Designing a minibinder for a Streptomyces PRC-barrel protein

Our target is a PRC-barrel domain-containing protein from an unclassified Streptomyces.

Target sequence: MLLSEISGRTVMSAAEATTLGVVDGLVLAPGRGRVAALRLRRTGGSANLLPWSGIRAVGEDAVMAADRDALRRPDGELKPLAEASEDLVGKRLLTDAGTDEGQLADIDFSADSGVVLALRTDSGQYPGTALVGIGSYAAVLRVP

Starting binder sequence: SKKERKEKVEAMLRELFEIFKENEVLEGATAEELEALSFDEDFEVTDDGELEVKEGSSEVARRLGEVLRRYIEIHMN

Folding the sequences together gives this model.
Amino acid sequence: MLLSEISGRTVMSAAEATTLGVVDGLVLAPGRGRVAALRLRRTGGSANLLPWSGIRAVGEDAVMAADRDALRRPDGELKPLAEASEDLVGKRLLTDAGTDEGQLADIDFSADSGVVLALRTDSGQYPGTALVGIGSYAAVLRVP
Amino acid sequence: SKKERKEKVEAMLRELFEIFKENEVLEGATAEELEALSFDEDFEVTDDGELEVKEGSSEVARRLGEVLRRYIEIHMN
Repeated sequence: MLLSEISGRTVMSAAEATTLGVVDGLVLAPGRGRVAALRLRRTGGSANLLPWSGIRAVGEDAVMAADRDALRRPDGELKPLAEASEDLVGKRLLTDAGTDEGQLADIDFSADSGVVLALRTDSGQYPGTALVGIGSYAAVLRVP
Repeated sequence: SKKERKEKVEAMLRELFEIFKENEVLEGATAEELEALSFDEDFEVTDDGELEVKEGSSEVARRLGEVLRRYIEIHMN
């Protein structure tokens, strides 16, 4: 599943049978190699994150959350991750040796597990396990 | 302006410094050696936007300084 494929997908509540919002991006947990949450827009409030544990299913037409209470504000452990994960597409990729690997173009992740499978650039890709950290100015890769 | 460039470079390098330190990403450095680093004690961003490693800093600080200088070259030039 690509970030570009899930972006713009409707998020629906299973319990209330209502729209909660629209997928706007990913919140990554780089040290764990996983998607920590989906960032949403059009949620009508400050609770705009859908943690991975709150996802019932990732369908072709909609992401299903259990209920409206699955949404979280960007607080606690999610806050720094959400801030670092702003504007992921276009973020510069820097290796742990200081080399420039271009800009992040897309992210491939498992719709079943949330594992980050690959970081895609215009010229290639890196395994999700290479991602060490994300900051406002760059994402840092550990490369062999 | 020089001041604006210096501030941007410093903000960027402080963020990258913390990523390297917290995640132990510098090859050949121990967690203990990285934990001993302090941006303010080991580094200085000059008015020209260059990174200087302060006198008396560890070899790990010098090695990290070399990586951070490459990032300045990539991002600011």

The structures and binding effects here are all model predictions, and experiments might show something different.

We begin with the binder replacements Ile19Tyr/Phe20Ile/Arg70Ala, which are predicted to diminish binding sharply against the starting design, our reference. There, Ile19 and Phe20 in helix 1 both lie against the target's Val140, while Arg70 in helix 3 rests on its Gly98. Enlarging one hydrophobic side chain and shrinking its neighbour may spoil their fit, but this design cannot be placed reliably on the target, so its contacts are unknown.

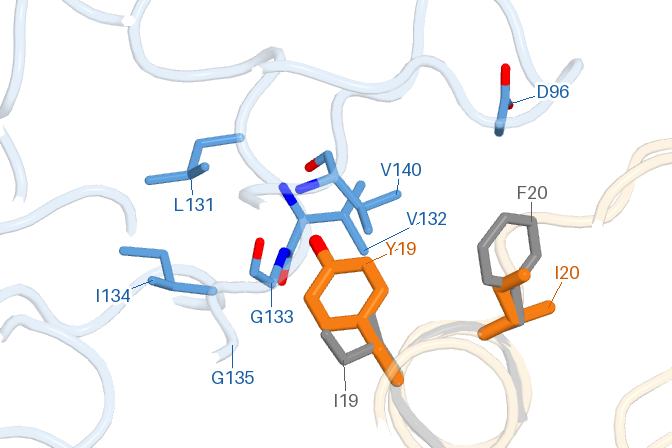
Ile19Tyr/Phe20Ile laid onto the reference pose, with old side chains gray, new ones orange, and target residues, including Asp96, Gly133 and Val140, blue. In every panel, a dashed line is a polar contact in that particular model; only those that persist from model to model count as bonds in the text.

With Ala11Leu/Arg70Leu, predicted affinity is again far lower. The binder's small Ala11 sits against the target's Tyr137, where leucine may be too bulky, and position 70 loses a long, charged side chain beside the target's Gly98. No dependable complex emerges to test either idea.

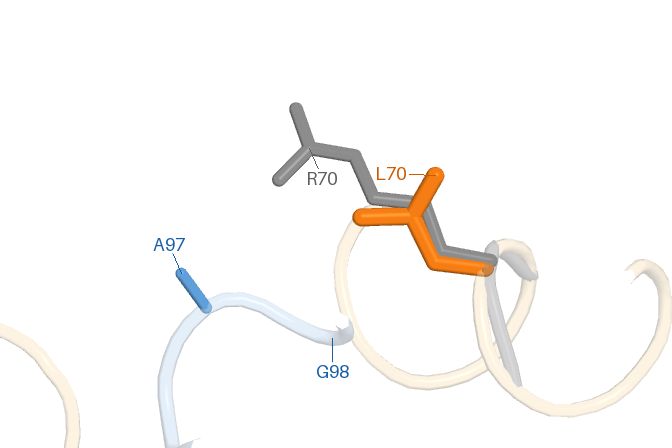
Arg70Leu overlaid on the reference pose, beside target Ala97 and Gly98.

Next, Met12Phe/Ile74Gln is expected to hurt. Met12 also leans on the target's Tyr137, and Ile74 nestles among its Arg92, Leu94, Thr99 and Asp100. Polar, flexible glutamine plausibly fills that spot less well than isoleucine, though the new arrangement is uncertain and the rigid ring at 12 could matter too.

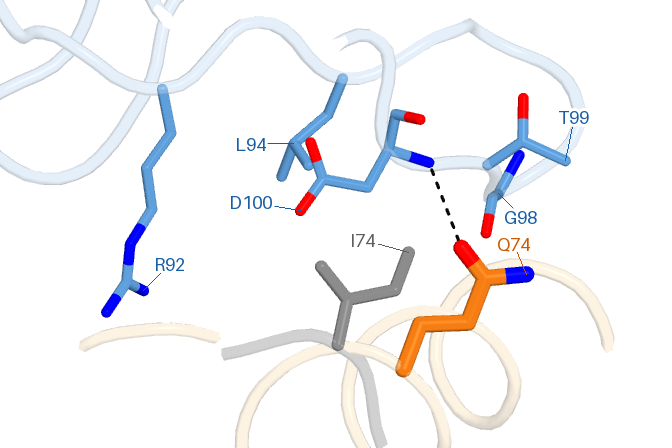
Ile74Gln among target Arg92, Leu94, Thr99 and Asp100.

Glu27Lys/Val67Ile is predicted to boost binding. Glu27, in a binder loop, has no lasting partner, whereas Lys27 hydrogen bonds to the backbone of the target's Val143 and Pro144. Lysine can donate hydrogen bonds to backbone oxygens, which a charged glutamate cannot. In helix 3, Ile67 keeps valine's contact with the target's Ala97 and offers a little more hydrophobic surface. Either change could contribute, and we carry both forward in the new reference.

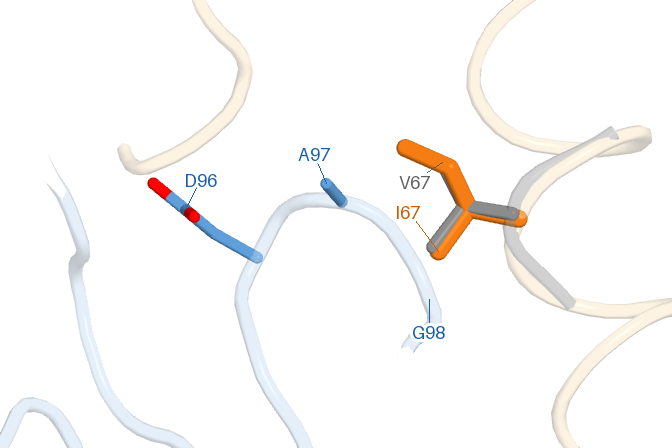
Val67Ile next to target Asp96, Ala97 and Gly98.

For Glu15Ser/Ile67Asn/Tyr71Ile, predicted affinity is much lower. In the reference, Glu15 lies along the target's Gly135, Ser136 and Tyr137, hydrogen bonding to the backbone of the latter two and to the serine side chain. Tyr71 covers the target's Leu94 and Gly98 and bonds to its Thr95 backbone. Serine is probably too short for the first job, isoleucine lacks the hydroxyl for the second, and Asn67 makes a hydrophobic contact polar. That is inference, since the design finds no clear position.

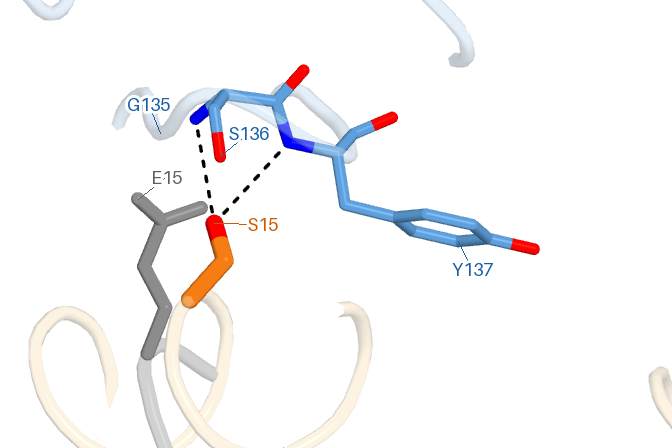
Glu15Ser facing target Gly135, Ser136 and Tyr137.

Leu16Gln/Asn23Leu/His75Leu is expected to hurt badly. Before the change, Leu16 only grazes the target's Leu94, Ala138 and Val140, Asn23 meets its Val132 and Arg142, and His75 hydrogen bonds to its Tyr137 backbone. A polar glutamine may be unwelcome in the hydrophobic surroundings of position 16, but without a trustworthy structure we cannot divide the blame.

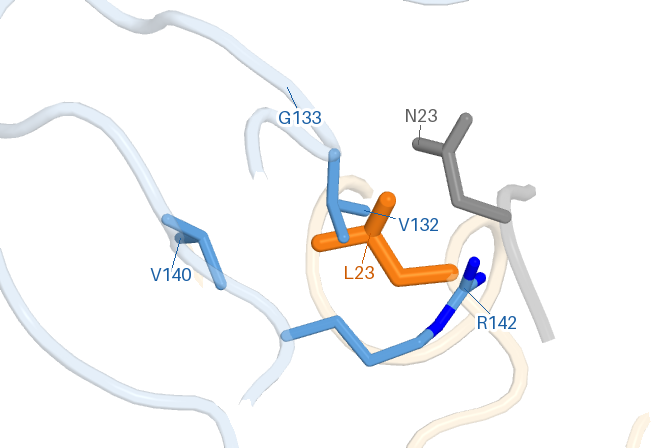
Asn23Leu superimposed on the reference pose, near target Val132 and Arg142.

Now take Glu15Asp/Leu16Phe, which is predicted to diminish binding. Phe16 makes fuller contact than leucine, reaching the target's Leu94, Tyr137, Ala138 and Val140. Asp15 keeps the bond to the target's Ser136 backbone but loses those to the serine side chain and the Tyr137 backbone. Aspartate has the same charge as glutamate and is one carbon shorter, which suggests that reach matters here, although the larger ring at 16 may have its own cost.

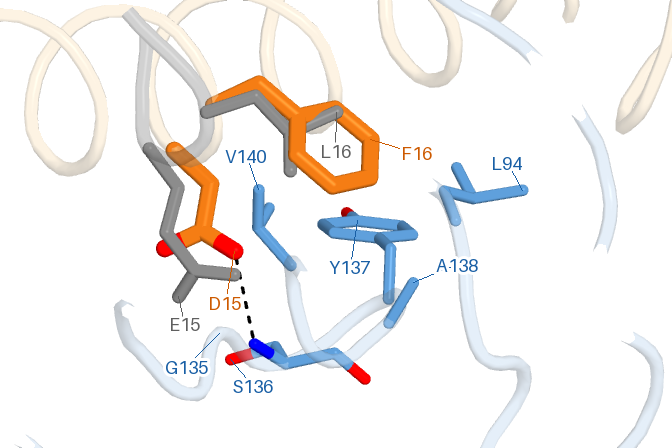
Glu15Asp/Leu16Phe with target Leu94, Ser136, Tyr137 and Val140.

Arg70Asp/Tyr71Thr gives a far lower predicted affinity. In the reference, these helix 3 neighbours hydrogen bond to the target backbone, Arg70 at Ala97 and Tyr71 at Thr95. Both replacements are much shorter and less favourable in a helix, so they may fail to span the gap. How this design would sit remains unresolved.

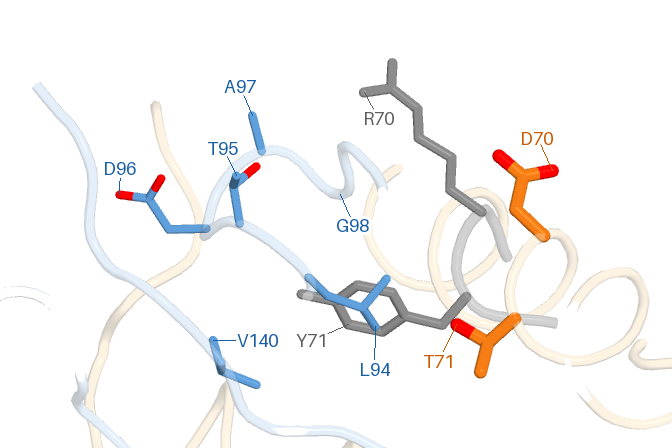
Arg70Asp/Tyr71Thr alongside target Leu94, Thr95, Ala97 and Gly98.

Glu15Tyr/Asn23Met/Arg70Glu is predicted to diminish binding greatly. Tyrosine is unlikely to reproduce the carboxylate's bonds to the target's Ser136 and Tyr137, and glutamate at 70 cannot donate a bond to its Ala97 backbone. Methionine also alters the side chain facing the target's Val132. We are reasoning from the reference alone, as the modelled placement is unreliable.

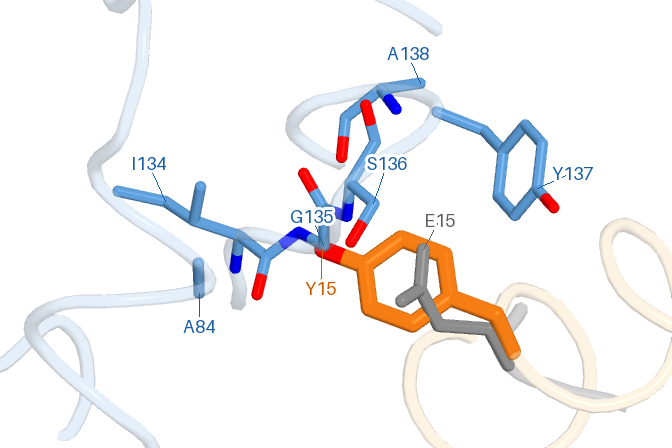
Glu15Tyr set onto the reference pose, by target Gly135, Ser136 and Tyr137.

With Glu24Gln/Glu66Asp/His75Leu, predicted affinity is far higher. Leu75 gives up histidine's bond to the target's Tyr137 backbone and settles against its Arg92 and Leu94, a patch that the binder's Ile74 also touches. Position 24 loses a faint contact with the target's Arg142, and position 66 has no steady contact before or after. Extra hydrophobic packing at 75 is therefore the likeliest explanation, though it is not isolated. We saw the same leucine alongside Leu16Gln/Asn23Leu, which suggests those companions drove that loss. This design, with all three replacements, becomes the reference.

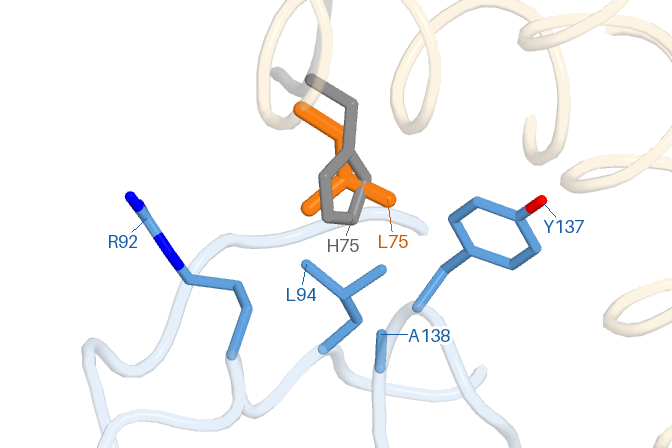
His75Leu amid target Arg92, Leu94, Tyr137 and Ala138.

Val25Ile/Leu75Trp is expected to hurt. In the binder loop, Ile25 adds the target's Val140 to existing contacts with Asp96 and Val132. Trp75 keeps the target's Arg92 but trades Leu94 for Tyr137. Elsewhere, Lys27 gains a salt bridge to the target's Asp96, while Ile19 and Asn23 lose their packing against its Val140 and Val132, respectively. Perhaps the added bulk shifts the binder, and the new contacts do not repay the lost ones.

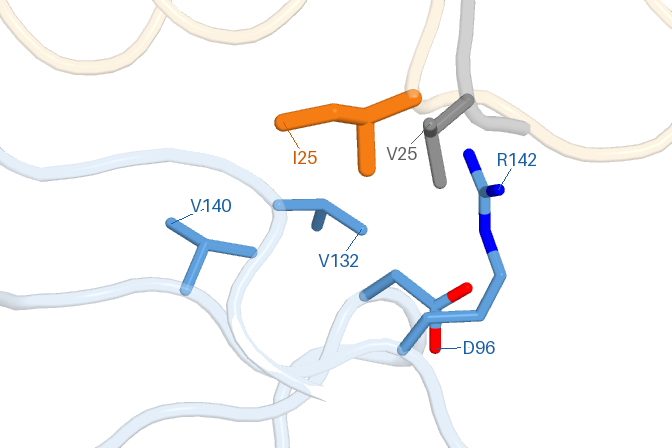
Val25Ile near target Asp96, Val132, Val140 and Arg142.

Ala11Ser/Glu15Ala/Arg70Thr leaves predicted affinity much lower. Alanine cannot make Glu15's side-chain hydrogen bonds, serine puts a polar group beside the target's Tyr137, and threonine probably falls short of its Ala97 backbone. Both helices may thus lose their grip, although there is no convincing bound structure to inspect.

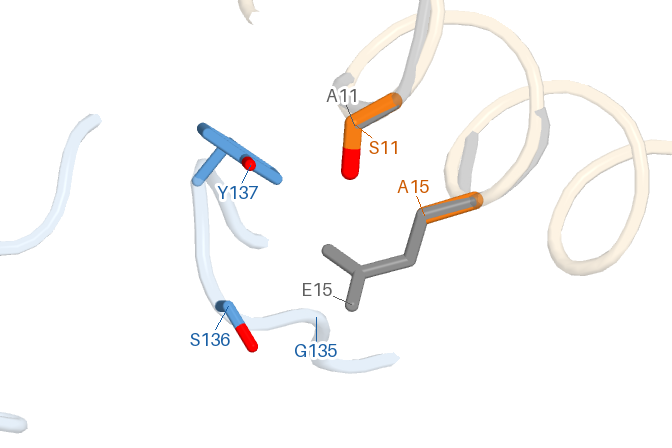
Ala11Ser/Glu15Ala laid over the reference pose, with target Gly135, Ser136 and Tyr137.

Lys8Asp/Glu15Ala/Tyr71Ile is predicted to diminish binding steeply, and here we can see what changes. Asp8 loses lysine's contact with the target's Tyr137. Ala15 still touches that tyrosine, but the hydrogen bonds are gone. Ile71 stays on the target's Leu94 and Gly98 without bonding to Thr95. Meanwhile, Leu75 slips off the target's Leu94, and Ile19 picks up its Gly135. It appears that packing alone at 15 and 71 is a poor substitute for packing with hydrogen bonds.

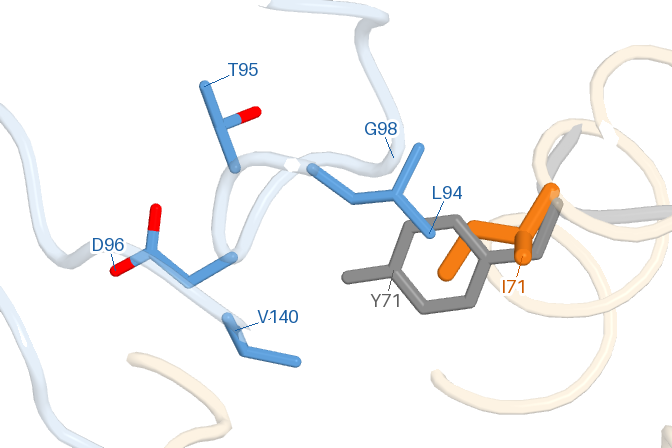
Tyr71Ile beside target Leu94, Thr95 and Gly98.

For Gln24Glu/Leu68Phe/Met76Val, predicted affinity is essentially unchanged, and we keep the reference. None of these positions holds a steady contact with the target in either design. Restoring Glu24 at no apparent cost supports the idea that Gln24 contributed little earlier. Glu15 does lose its bond to the target's Tyr137 backbone, so that one bond may be dispensable when the others remain.

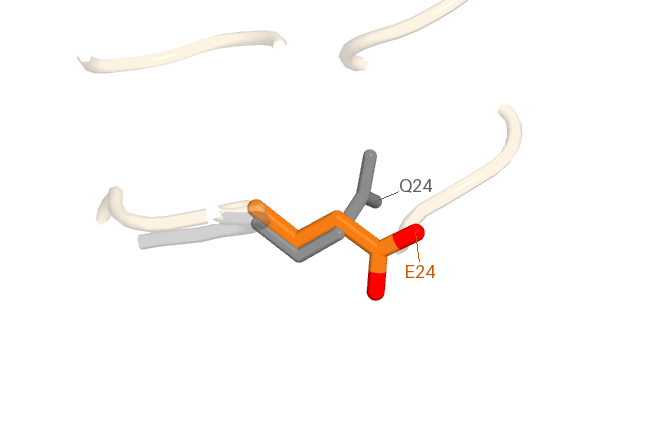
Gln24Glu on the binder, with no target residue close enough to be drawn.

Glu15Leu/Ile19Glu is expected to hurt severely. It puts a hydrophobic side chain where Glu15 bonds to the target's Ser136 and Tyr137, and a charge where Ile19 lies on its Gly133, Ile134 and Val140. Helix 1 keeps its net charge, but the chemistry seems mismatched at both sites. The prediction settles on no firm binding geometry.

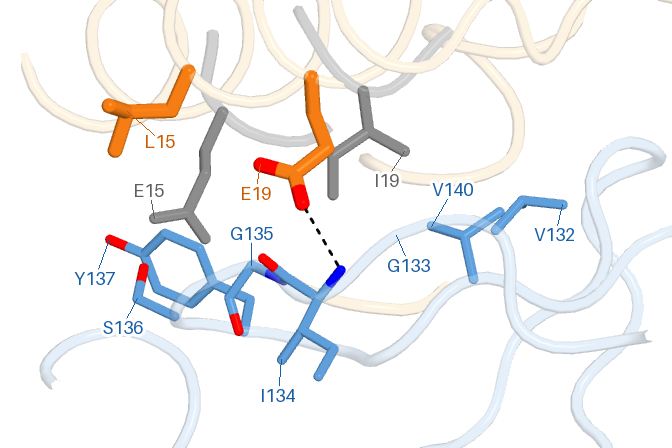
Glu15Leu/Ile19Glu overlaid on the reference pose, with target Gly133, Ile134, Ser136, Tyr137 and Val140.

With Glu15Val/Lys27Asn, predicted affinity is far lower. Valine has no side-chain group to bond with the target's Ser136, and asparagine may be too short to reach its Val143 and Pro144 as lysine does. The new contacts cannot be read with confidence, and since every design altering Glu15 fares poorly, we learn little about position 27 itself.

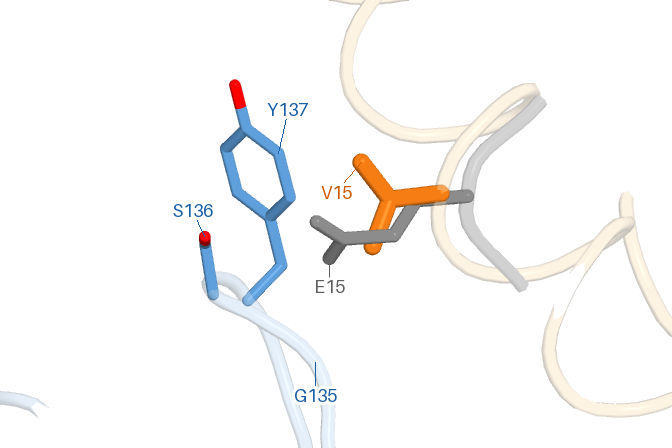
Glu15Val opposite target Gly135, Ser136 and Tyr137.

The best design overall, then, carries Glu24Gln/Glu27Lys/Glu66Asp/Val67Ile/His75Leu. Its predicted affinity is far higher than that of the starting binder, and its interface is modelled with confidence.

Final binder sequence: SKKERKEKVEAMLRELFEIFKENQVLKGATAEELEALSFDEDFEVTDDGELEVKEGSSEVARRLGDILRRYIEILMN

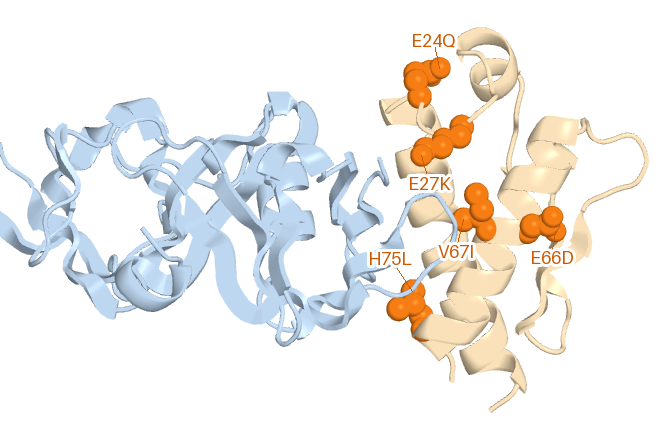
The whole final complex, with the target pale blue, the binder pale orange, and side chains that differ from the start as orange spheres.

So what does this target want? Every design changes several residues, so our answers for single positions are inferences. On binder helix 1, the predictions favor glutamate at 15, long enough to hydrogen bond with the target loop around Ser136. They favor keeping Lys8, a small Ala11 and Met12 around the target's Tyr137, and hydrophobic Ile19 and Phe20 over its Val140. Further along the binder, Asn23 and Val25 cover the target's Val132, and a long donor, lysine at 27, reaches the end of the target chain.

On helix 3, the predictions favor aliphatic side chains: isoleucine at 67 against the target's Ala97, and Ile74 and Leu75 on its Arg92 and Leu94. Between them, Arg70 and Tyr71 combine packing with hydrogen bonds to the target backbone. Binder positions 24, 66, 68 and 76 look more permissive. The predictions argue against shortening or removing the acid at 15, putting polar groups at 16, 19, 67 or 74, trimming 70 and 71, and adding bulk at 16, 25 or 75 merely to gain contacts.